Target, bacterial ribonuclease H: MVRGCFDGASRGNPGEACAGAFLEDQDGKVLWECSQYLGVRTNNEAEYEALLRLLEEARRRGVAELEVCGDSRLVVCQVNRQWKINLPHLRELASRAWELMEGMKVTLRWVPREQNARADALSNRALDERKRG

Starting antibody Fv (H: heavy, L: light, each numbered sequentially): VH: EVQLQESGPSLVKPSQTLSLTCSVTGDSVADHTWSWIRKFPGNKLEYMGYINYSGRTYYHPSLKSRISITRDTSKNQHYLQLSSVTTEDTATYYCANFGLSYWGEGTLVTVSA VL: DIVLTQSPATLSVTPGDSVSLSCRASQSVDFFLHWYQQKSHESPRLLIKYVDMLVSGIPSRFSGSGSGTDFTLSINSVETEDFGMYFCQQSGGLPFTFGGGTKLEIK

The predicted pose of the binder on its target:
């Protein structure tokens, strides 16, 4: 089973934001990593964008079964349809996530931030690289 | 606005290869996943397969030995080939996006001696 | 393959009636269930995606409900342009599959 984690980071809400995500195989071998500057976004938007990039890559690879972890309770609960999505732009992001999940068996679950260290490092790397530029 | 249009022969003889083209306007074939679906007499719909934005394909298991879905991104087209056809392949063939929200007009292909 | 069973096969109604169409899946498709309308000589038209999300441009008299294996399309006060075939479709597992359809016809 392929496994992945995502994290969105922003410096301010809204603020400069980045997406961090990765995929690994069942043996823990890293298949793919993403560290991408997003421009100015809210915290929730950055988290959604990180999830979307993870799902896009899983789809590109033809992954049939995927476990996804993130430390945003809002994104996890909205995408799992455990929480109502009141904001139209978040509903649009969730709809994009659902389309990417079609034909895959995706298990999306919440983890504490300290258990999401790799994805967090990837999101902060992109922010750190932007400061140097 | 995305528009899809199927084209190809309407009559194919048994044992030949059915070949159809889907022409796409309003979006890039290279950027998305594209589907083929067919509707048999009697209103049965069958999802045939897709080609994704990296060029990887998925085929319905019952068609896997006979089907090929390809694309030409420079022409903004994608294609269906179904080999060794029989009269049971007579159907209206549709191309669509992956989410099945945009459909072509469909083209009836009759397989007959 | 995930089998989608639609019932009834045919539903005869008078314009103004309210109706419900059933779709049952052989295994859970979670919320990856969609509804289409197809009129004679036309392509399928997506009405509702993900159980209950009405597609832009589709009249509000259409609504959807259900989860897992049991789903319903409702049409409140059927209009003459609503007659035709209705299909459910699942995208929870490959191959994607369609129901056998329900024909909505004038009584």
């Amino acid at each position: 089973m392929v496994r992945g984690c995502f994290d969105g980071a922003s410096r301010g809400n809204p603020g400069e934001a980045c997406a961090g995500a990765f995929l690994e195989d069942q043996d823990g071998k890293v298949l793919w990593e993403c560290s991408q500057y997003l421009g100015v976004r809210t915290n929730n938007e950055a988290e959604y964008e990180a999830l979307l990039r993870l799902l896009e890559e899983a789809r590109r690879r033809g992954v049939a079964e995927l476990e996804v972890c993130g430390d945003s309770r809002l994104v996890v609960c909205q995408v799992n349809r455990q929480w109502k999505i009141n904001l139209p732009h978040l509903r649009e992001l969730a709809s994009r996530a659902w389309e990417l999940m079609e034909g895959m068996k995706v298990t999306l679950r919440w983890v504490p931030r300290e258990q999401n260290a790799r994805a967090d490092a990837l999101s902060n790397r992109a922010l750190d690289e932007r400061k140097r530029g | 606005e995305v528009q899809l249009q199927e084209s190809g022969p309407s009559l194919v003889k048994p044992s030949q290869t059915l070949s159809l083209t889907c022409s796409v306007t309003g979006d890039s074939v290279a950027d998305h996943t594209w589907s083929w679906i067919r509707k048999f007499p009697g209103n049965k719909l069958e999802y045939m397969g897709y080609i994704n934005y990296s060029g990887r394909t998925y085929y319905h298991p019952s068609l896997k030995s006979r089907i090929s879905i390809t694309r030409d991104t420079s022409k903004n087209q994608h294609y269906l080939q179904l080999s060794s056809v029989t009269t049971e392949d007579t159907a209206t063939y549709y191309c669509a996006n992956f989410g099945l929200s945009y459909w072509g007009e469909g083209t009836l292909v009759t397989v007959s001696a | 393959d995930i089998v989608l069973t639609q019932s009834p096969a045919t539903l005869s109604v008078t314009p103004g009636d309210s109706v419900s169409l059933s779709c049952r899946a052989s295994q859970s498709v979670d919320f990856f269930l969609h509804w289409y309308q197809q009129k004679s000589h036309e392509s399928p038209r997506l009405l509702i995606k993900y159980v209950d999300m009405l597609v832009s441009g589709i009249p509000s008299r259409f609504s959807g409900s259900g989860s897992g294996t049991d789903f319903t399309l409702s049409i409140n006060s059927v209009e003459t342009e609503d007659f035709g075939m209705y299909f459910c479709q699942q995208s929870g597992g490959l191959p994607f599959t369609f129901g056998g359809g329900t024909k909505l016809e004038i009584k």

All structures and all gains or losses in binding are computational predictions, and none was checked by experiment.

## Step 1: L:S91D

L:S91D underperformed the starting design, the initial baseline, by a wide margin in silico. L:S91 had rested against target E102 and shared a backbone hydrogen bond with G103 (target residues carry no prefix). The variant could not be placed reliably, possibly because its new carboxylate repelled E102.

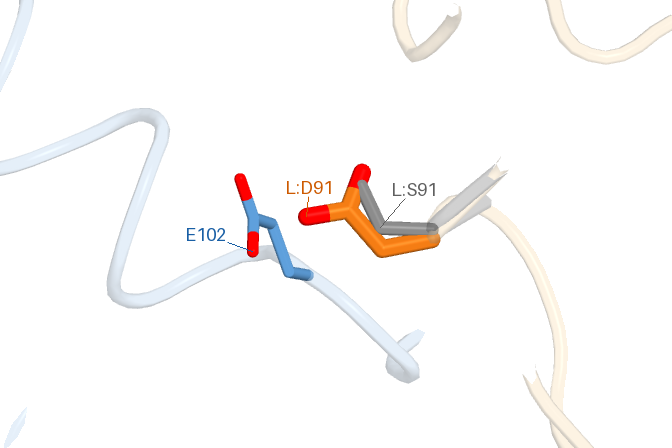
L:S91D overlaid on the baseline pose near E102, with the old side chain gray, the new one orange and the target blue. These views use one predicted model apiece and draw its polar contacts as dashes; some don't hold up in repeat predictions, and the text doesn't count them.

## Step 2: L:S91I

L:S91I also underperformed. Isoleucine kept the serine's contacts with E102 and G103, but L:F32 lost its packing against E102. The branched side chain may have crowded the space around this glutamate.

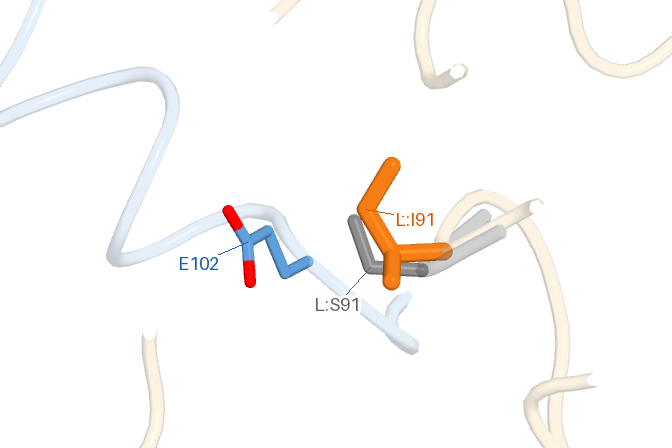
L:S91I beside target E102.

## Step 3: L:F31Y/L:S91Y/L:L94Q

Together, L:F31Y/L:S91Y/L:L94Q strongly underperformed the baseline. The original residues had contacted R81 and W98 (L:F31), E102 and G103 (L:S91), and G103 (L:L94). No dependable complex emerged, and this step alone could not apportion the loss.

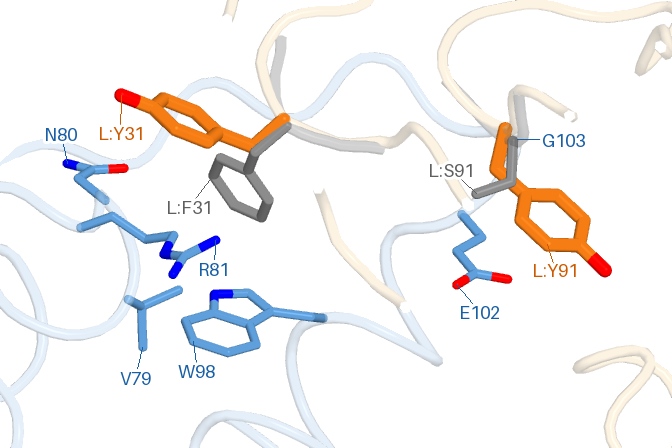
L:F31Y/L:S91Y overlaid on the baseline pose, with target R81, W98, E102 and G103.

## Step 4: L:F32L/L:Y50R/L:L94M

L:F32L/L:Y50R/L:L94M heavily underperformed in silico, leaving the binding mode uncertain. L:F32 and L:Y50 had both lain against W98 and E102, and L:L94 against G103. Removing the aromatic rings was a plausible cause, although the substitutions were not separated here.

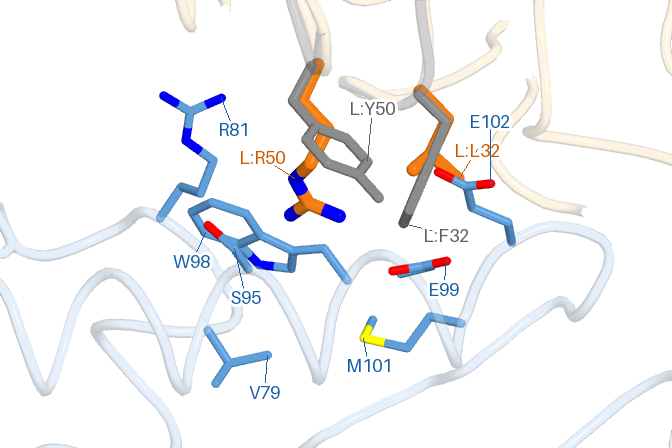
L:F32L/L:Y50R superimposed on the baseline pose near target R81, W98, M101 and E102.

## Step 5: L:F31Y

On its own, L:F31Y greatly underperformed. Phenylalanine had packed against R81 and W98 from CDR-L1, whereas tyrosine gave no trustworthy pose. The added hydroxyl may have lacked room or a hydrogen-bond partner. This substitution could have sufficed for the loss in step 3.

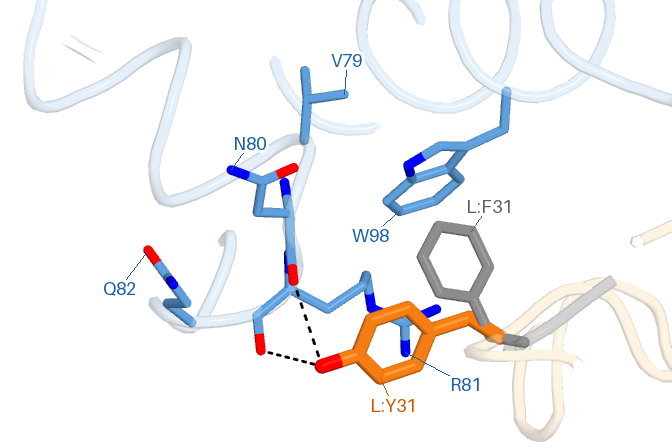
L:F31Y among target V79, N80, R81, Q82 and W98.

## Step 6: H:R56T/L:L94H/L:F96Y

The baseline far outperformed H:R56T/L:L94H/L:F96Y. H:R56 had only grazed R60 and R61, while L:L94 and L:F96 covered G103, the latter also meeting E102. More polar side chains may have suited that patch poorly, but the variant's placement was too uncertain to tell.

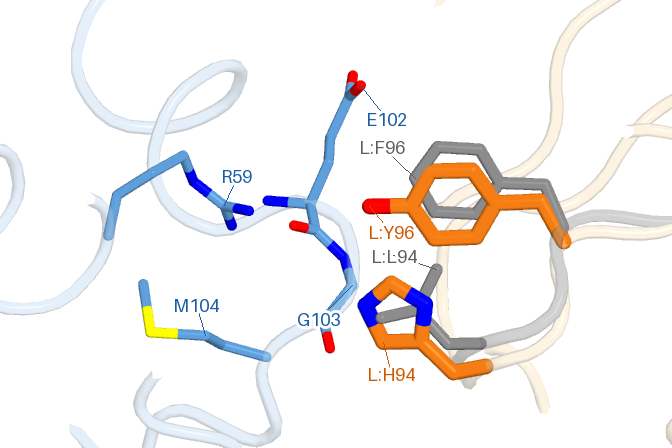
L:L94H/L:F96Y overlaid on the baseline pose near target R59, E102, G103 and M104.

## Step 7: L:F32L

L:F32L alone underperformed severely in silico. The ring had spanned W98, M101 and E102, and with leucine no reliable pose was found. A smaller, nonplanar side chain probably could not cover the same surface, which may also have contributed in step 4.

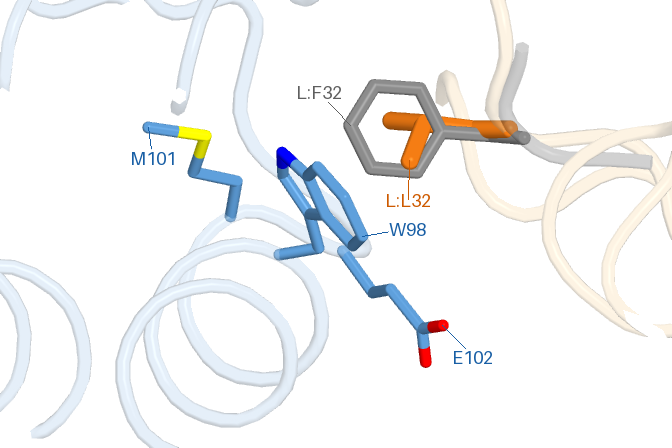
L:F32L with target W98, M101 and E102.

## Step 8: H:F98Y/L:F31S/L:L94F

H:F98Y/L:F31S/L:L94F underperformed by a large margin. H:F98, in CDR-H3, had leaned on R59 and E102. The step added a hydroxyl there, removed the ring beside R81 and W98, and enlarged the residue over G103. Any of these might explain why the variant had no well-defined pose.

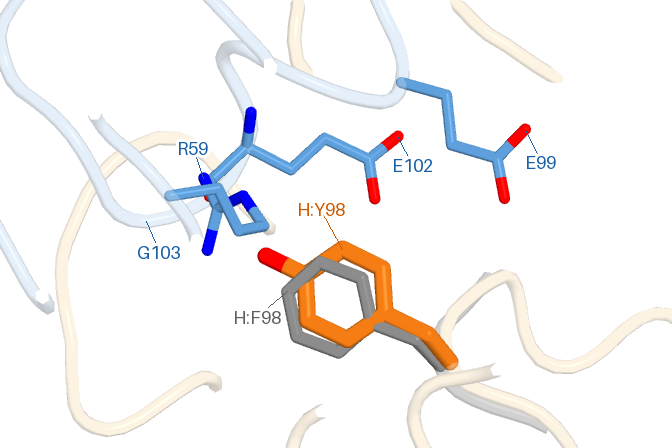
H:F98Y superimposed on the baseline pose, with target R59, E99, E102 and G103.

## Step 9: L:G92F

L:G92F far outperformed the starting design in silico and became the baseline. Glycine had brushed G103 and M104, and phenylalanine made only glancing contact with G103, so direct packing did not explain the gain. Neighboring L:S91 acquired a hydrogen bond to E102. Replacing a flexible glycine may have steadied CDR-L3 in a useful conformation.

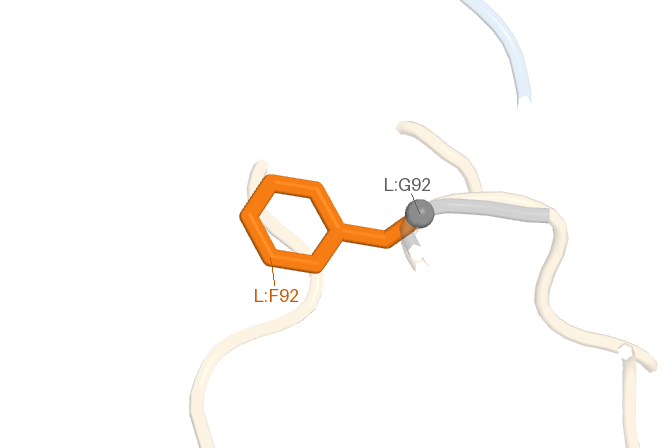
L:G92F, with no target residue near enough to be drawn.

## Step 10: L:S91A

L:S91A outperformed the new baseline and was carried forward. Alanine gave up the serine's hydrogen bond to E102 but retained the packing there and the backbone bond to G103. Meanwhile, L:H34 gained a hydrogen bond to E102. Taken with the aspartate and isoleucine results, this suggested that small size mattered more here than the hydroxyl.

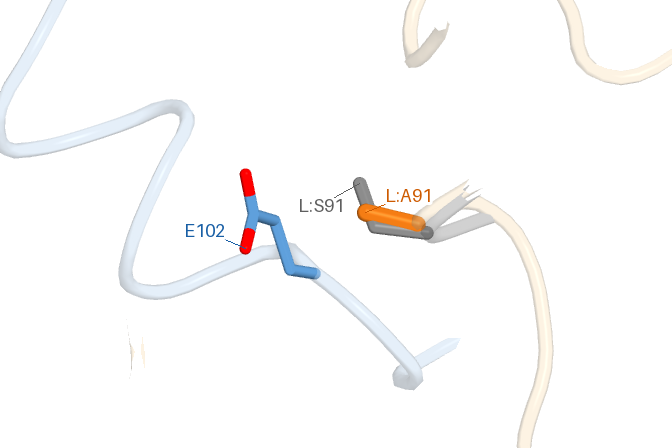
L:S91A next to target E102.

## Step 11: L:Y50T

With L:Y50T, the design underperformed sharply. This CDR-L2 tyrosine had packed against W98 and E102 and formed hydrogen bonds with R81, E102 and the E99 backbone. The variant could not be positioned with confidence, and threonine was presumably too short to bridge these residues.

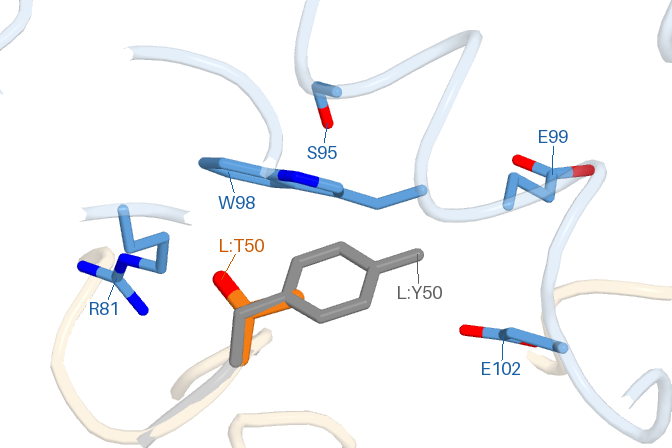
L:Y50T overlaid on the baseline pose near target R81, W98, E99 and E102.

## Step 12: L:F31L

L:F31L underperformed in silico. Leucine still met R81 and W98, so the contacts offered no clear explanation. A flat phenyl ring may fit better against arginine and tryptophan, provided it lacks the hydroxyl tested in step 5.

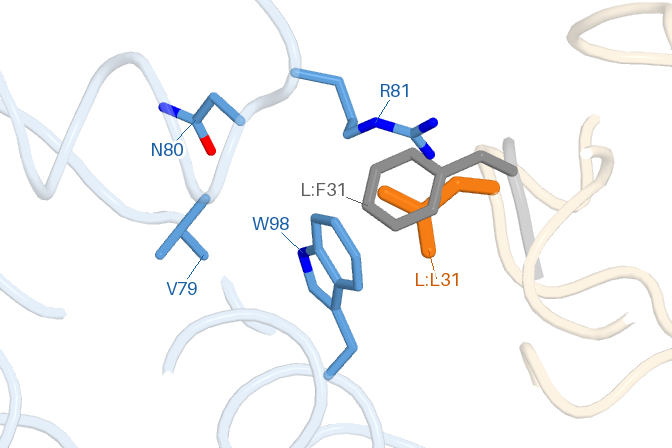
L:F31L with target V79, N80, R81 and W98.

## Step 13: H:N52R/H:Y53F/L:L94I

The baseline outperformed H:N52R/H:Y53F/L:L94I. H:R52 preserved the asparagine's hydrogen bond to the R59 backbone but brought a positive charge close to that arginine. H:F53 stayed against R60 but lost the tyrosine's bond to the E56 backbone. L:I94 only skimmed G103, where leucine had packed. Each was a plausible cost, and none was isolated.

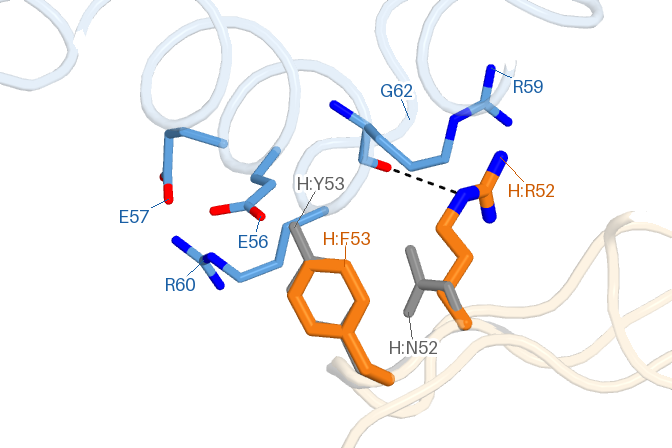
H:N52R/H:Y53F near target E56, R59 and R60.

## Step 14: H:R56F/L:D30Q/L:M53I

H:R56F/L:D30Q/L:M53I outperformed the baseline in silico, and all three substitutions were kept. H:F56 lay against G62, whereas arginine had packed against R61 and bonded to its backbone. L:Q30 formed a hydrogen bond with the V106 backbone, where the shorter aspartate had made no lasting contact. L:I53 traded methionine's packing against R91 and W98 for light contact with R81 and W98.

Elsewhere, H:N52 gained a hydrogen bond to the R60 backbone, L:F31 reached N80, and L:F92 bonded backbone to backbone with G103, while H:S54 lost its packing against R60. The new bonds to the target backbone may have outweighed the losses, but no single substitution could be credited.

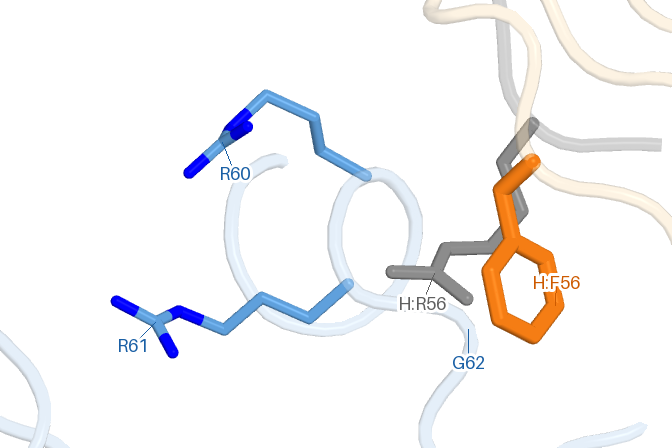
H:R56F beside target R60, R61 and G62.

## Step 15: L:Y50W

L:Y50W roughly matched the baseline in silico and was not adopted. Tryptophan retained the hydrogen bonds to R81 and E102 and the contact with W98, and it packed against S95 and E99 instead of E102. L:K49 gained a salt bridge to E99, without net benefit. Unlike threonine, another large aromatic hydrogen-bond donor seemed able to fill the tyrosine's role.

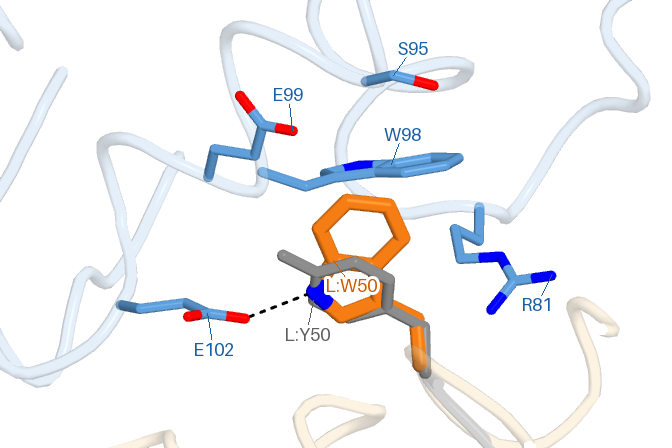
L:Y50W with target R81, S95, W98, E99 and E102.

## Final design

The best design came from step 14. It carried H:R56F/L:D30Q/L:M53I/L:S91A/L:G92F, far outperformed the start in silico, and had a confidently predicted interface.

Final sequences: VH: EVQLQESGPSLVKPSQTLSLTCSVTGDSVADHTWSWIRKFPGNKLEYMGYINYSGFTYYHPSLKSRISITRDTSKNQHYLQLSSVTTEDTATYYCANFGLSYWGEGTLVTVSA VL: DIVLTQSPATLSVTPGDSVSLSCRASQSVQFFLHWYQQKSHESPRLLIKYVDILVSGIPSRFSGSGSGTDFTLSINSVETEDFGMYFCQQAFGLPFTFGGGTKLEIK

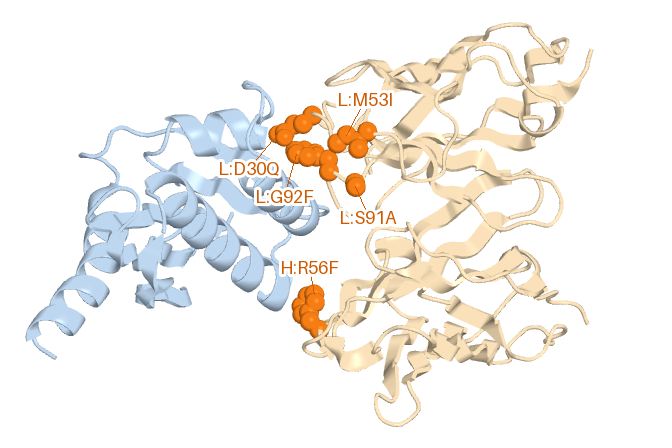
The final complex, with the target pale blue, the binder pale orange and side chains that differ from the start as orange spheres.

## What the predictions favored

The predictions favored an aromatic cluster around target W98: phenylalanine at L:31 and L:32, and tyrosine or tryptophan at L:50. Nearby, L:D52 formed a salt bridge with R81, though it was never varied.

At the E102–K105 loop, they favored a small residue at L:91, with alanine the best tried and L:H34 and L:Y50 supplying hydrogen bonds to E102. Phenylalanine was strongly preferred to glycine at L:92. In the final model it packed against K105, and its backbone bonded to those of G103, M104 and K105.

Evidence elsewhere came only from combined substitutions. It was consistent with keeping nonpolar L:L94, L:F96 and H:F98 over E102 and G103, placing H:F56 against G62, and using neutral polar H:N52, H:Y53 and L:Q30 to bond to the target backbone.

The predictions disfavored acidic or bulky residues at L:91, tyrosine at L:31, loss of the ring at L:31, L:32 or L:50, and, more tentatively, positive charge beside R59.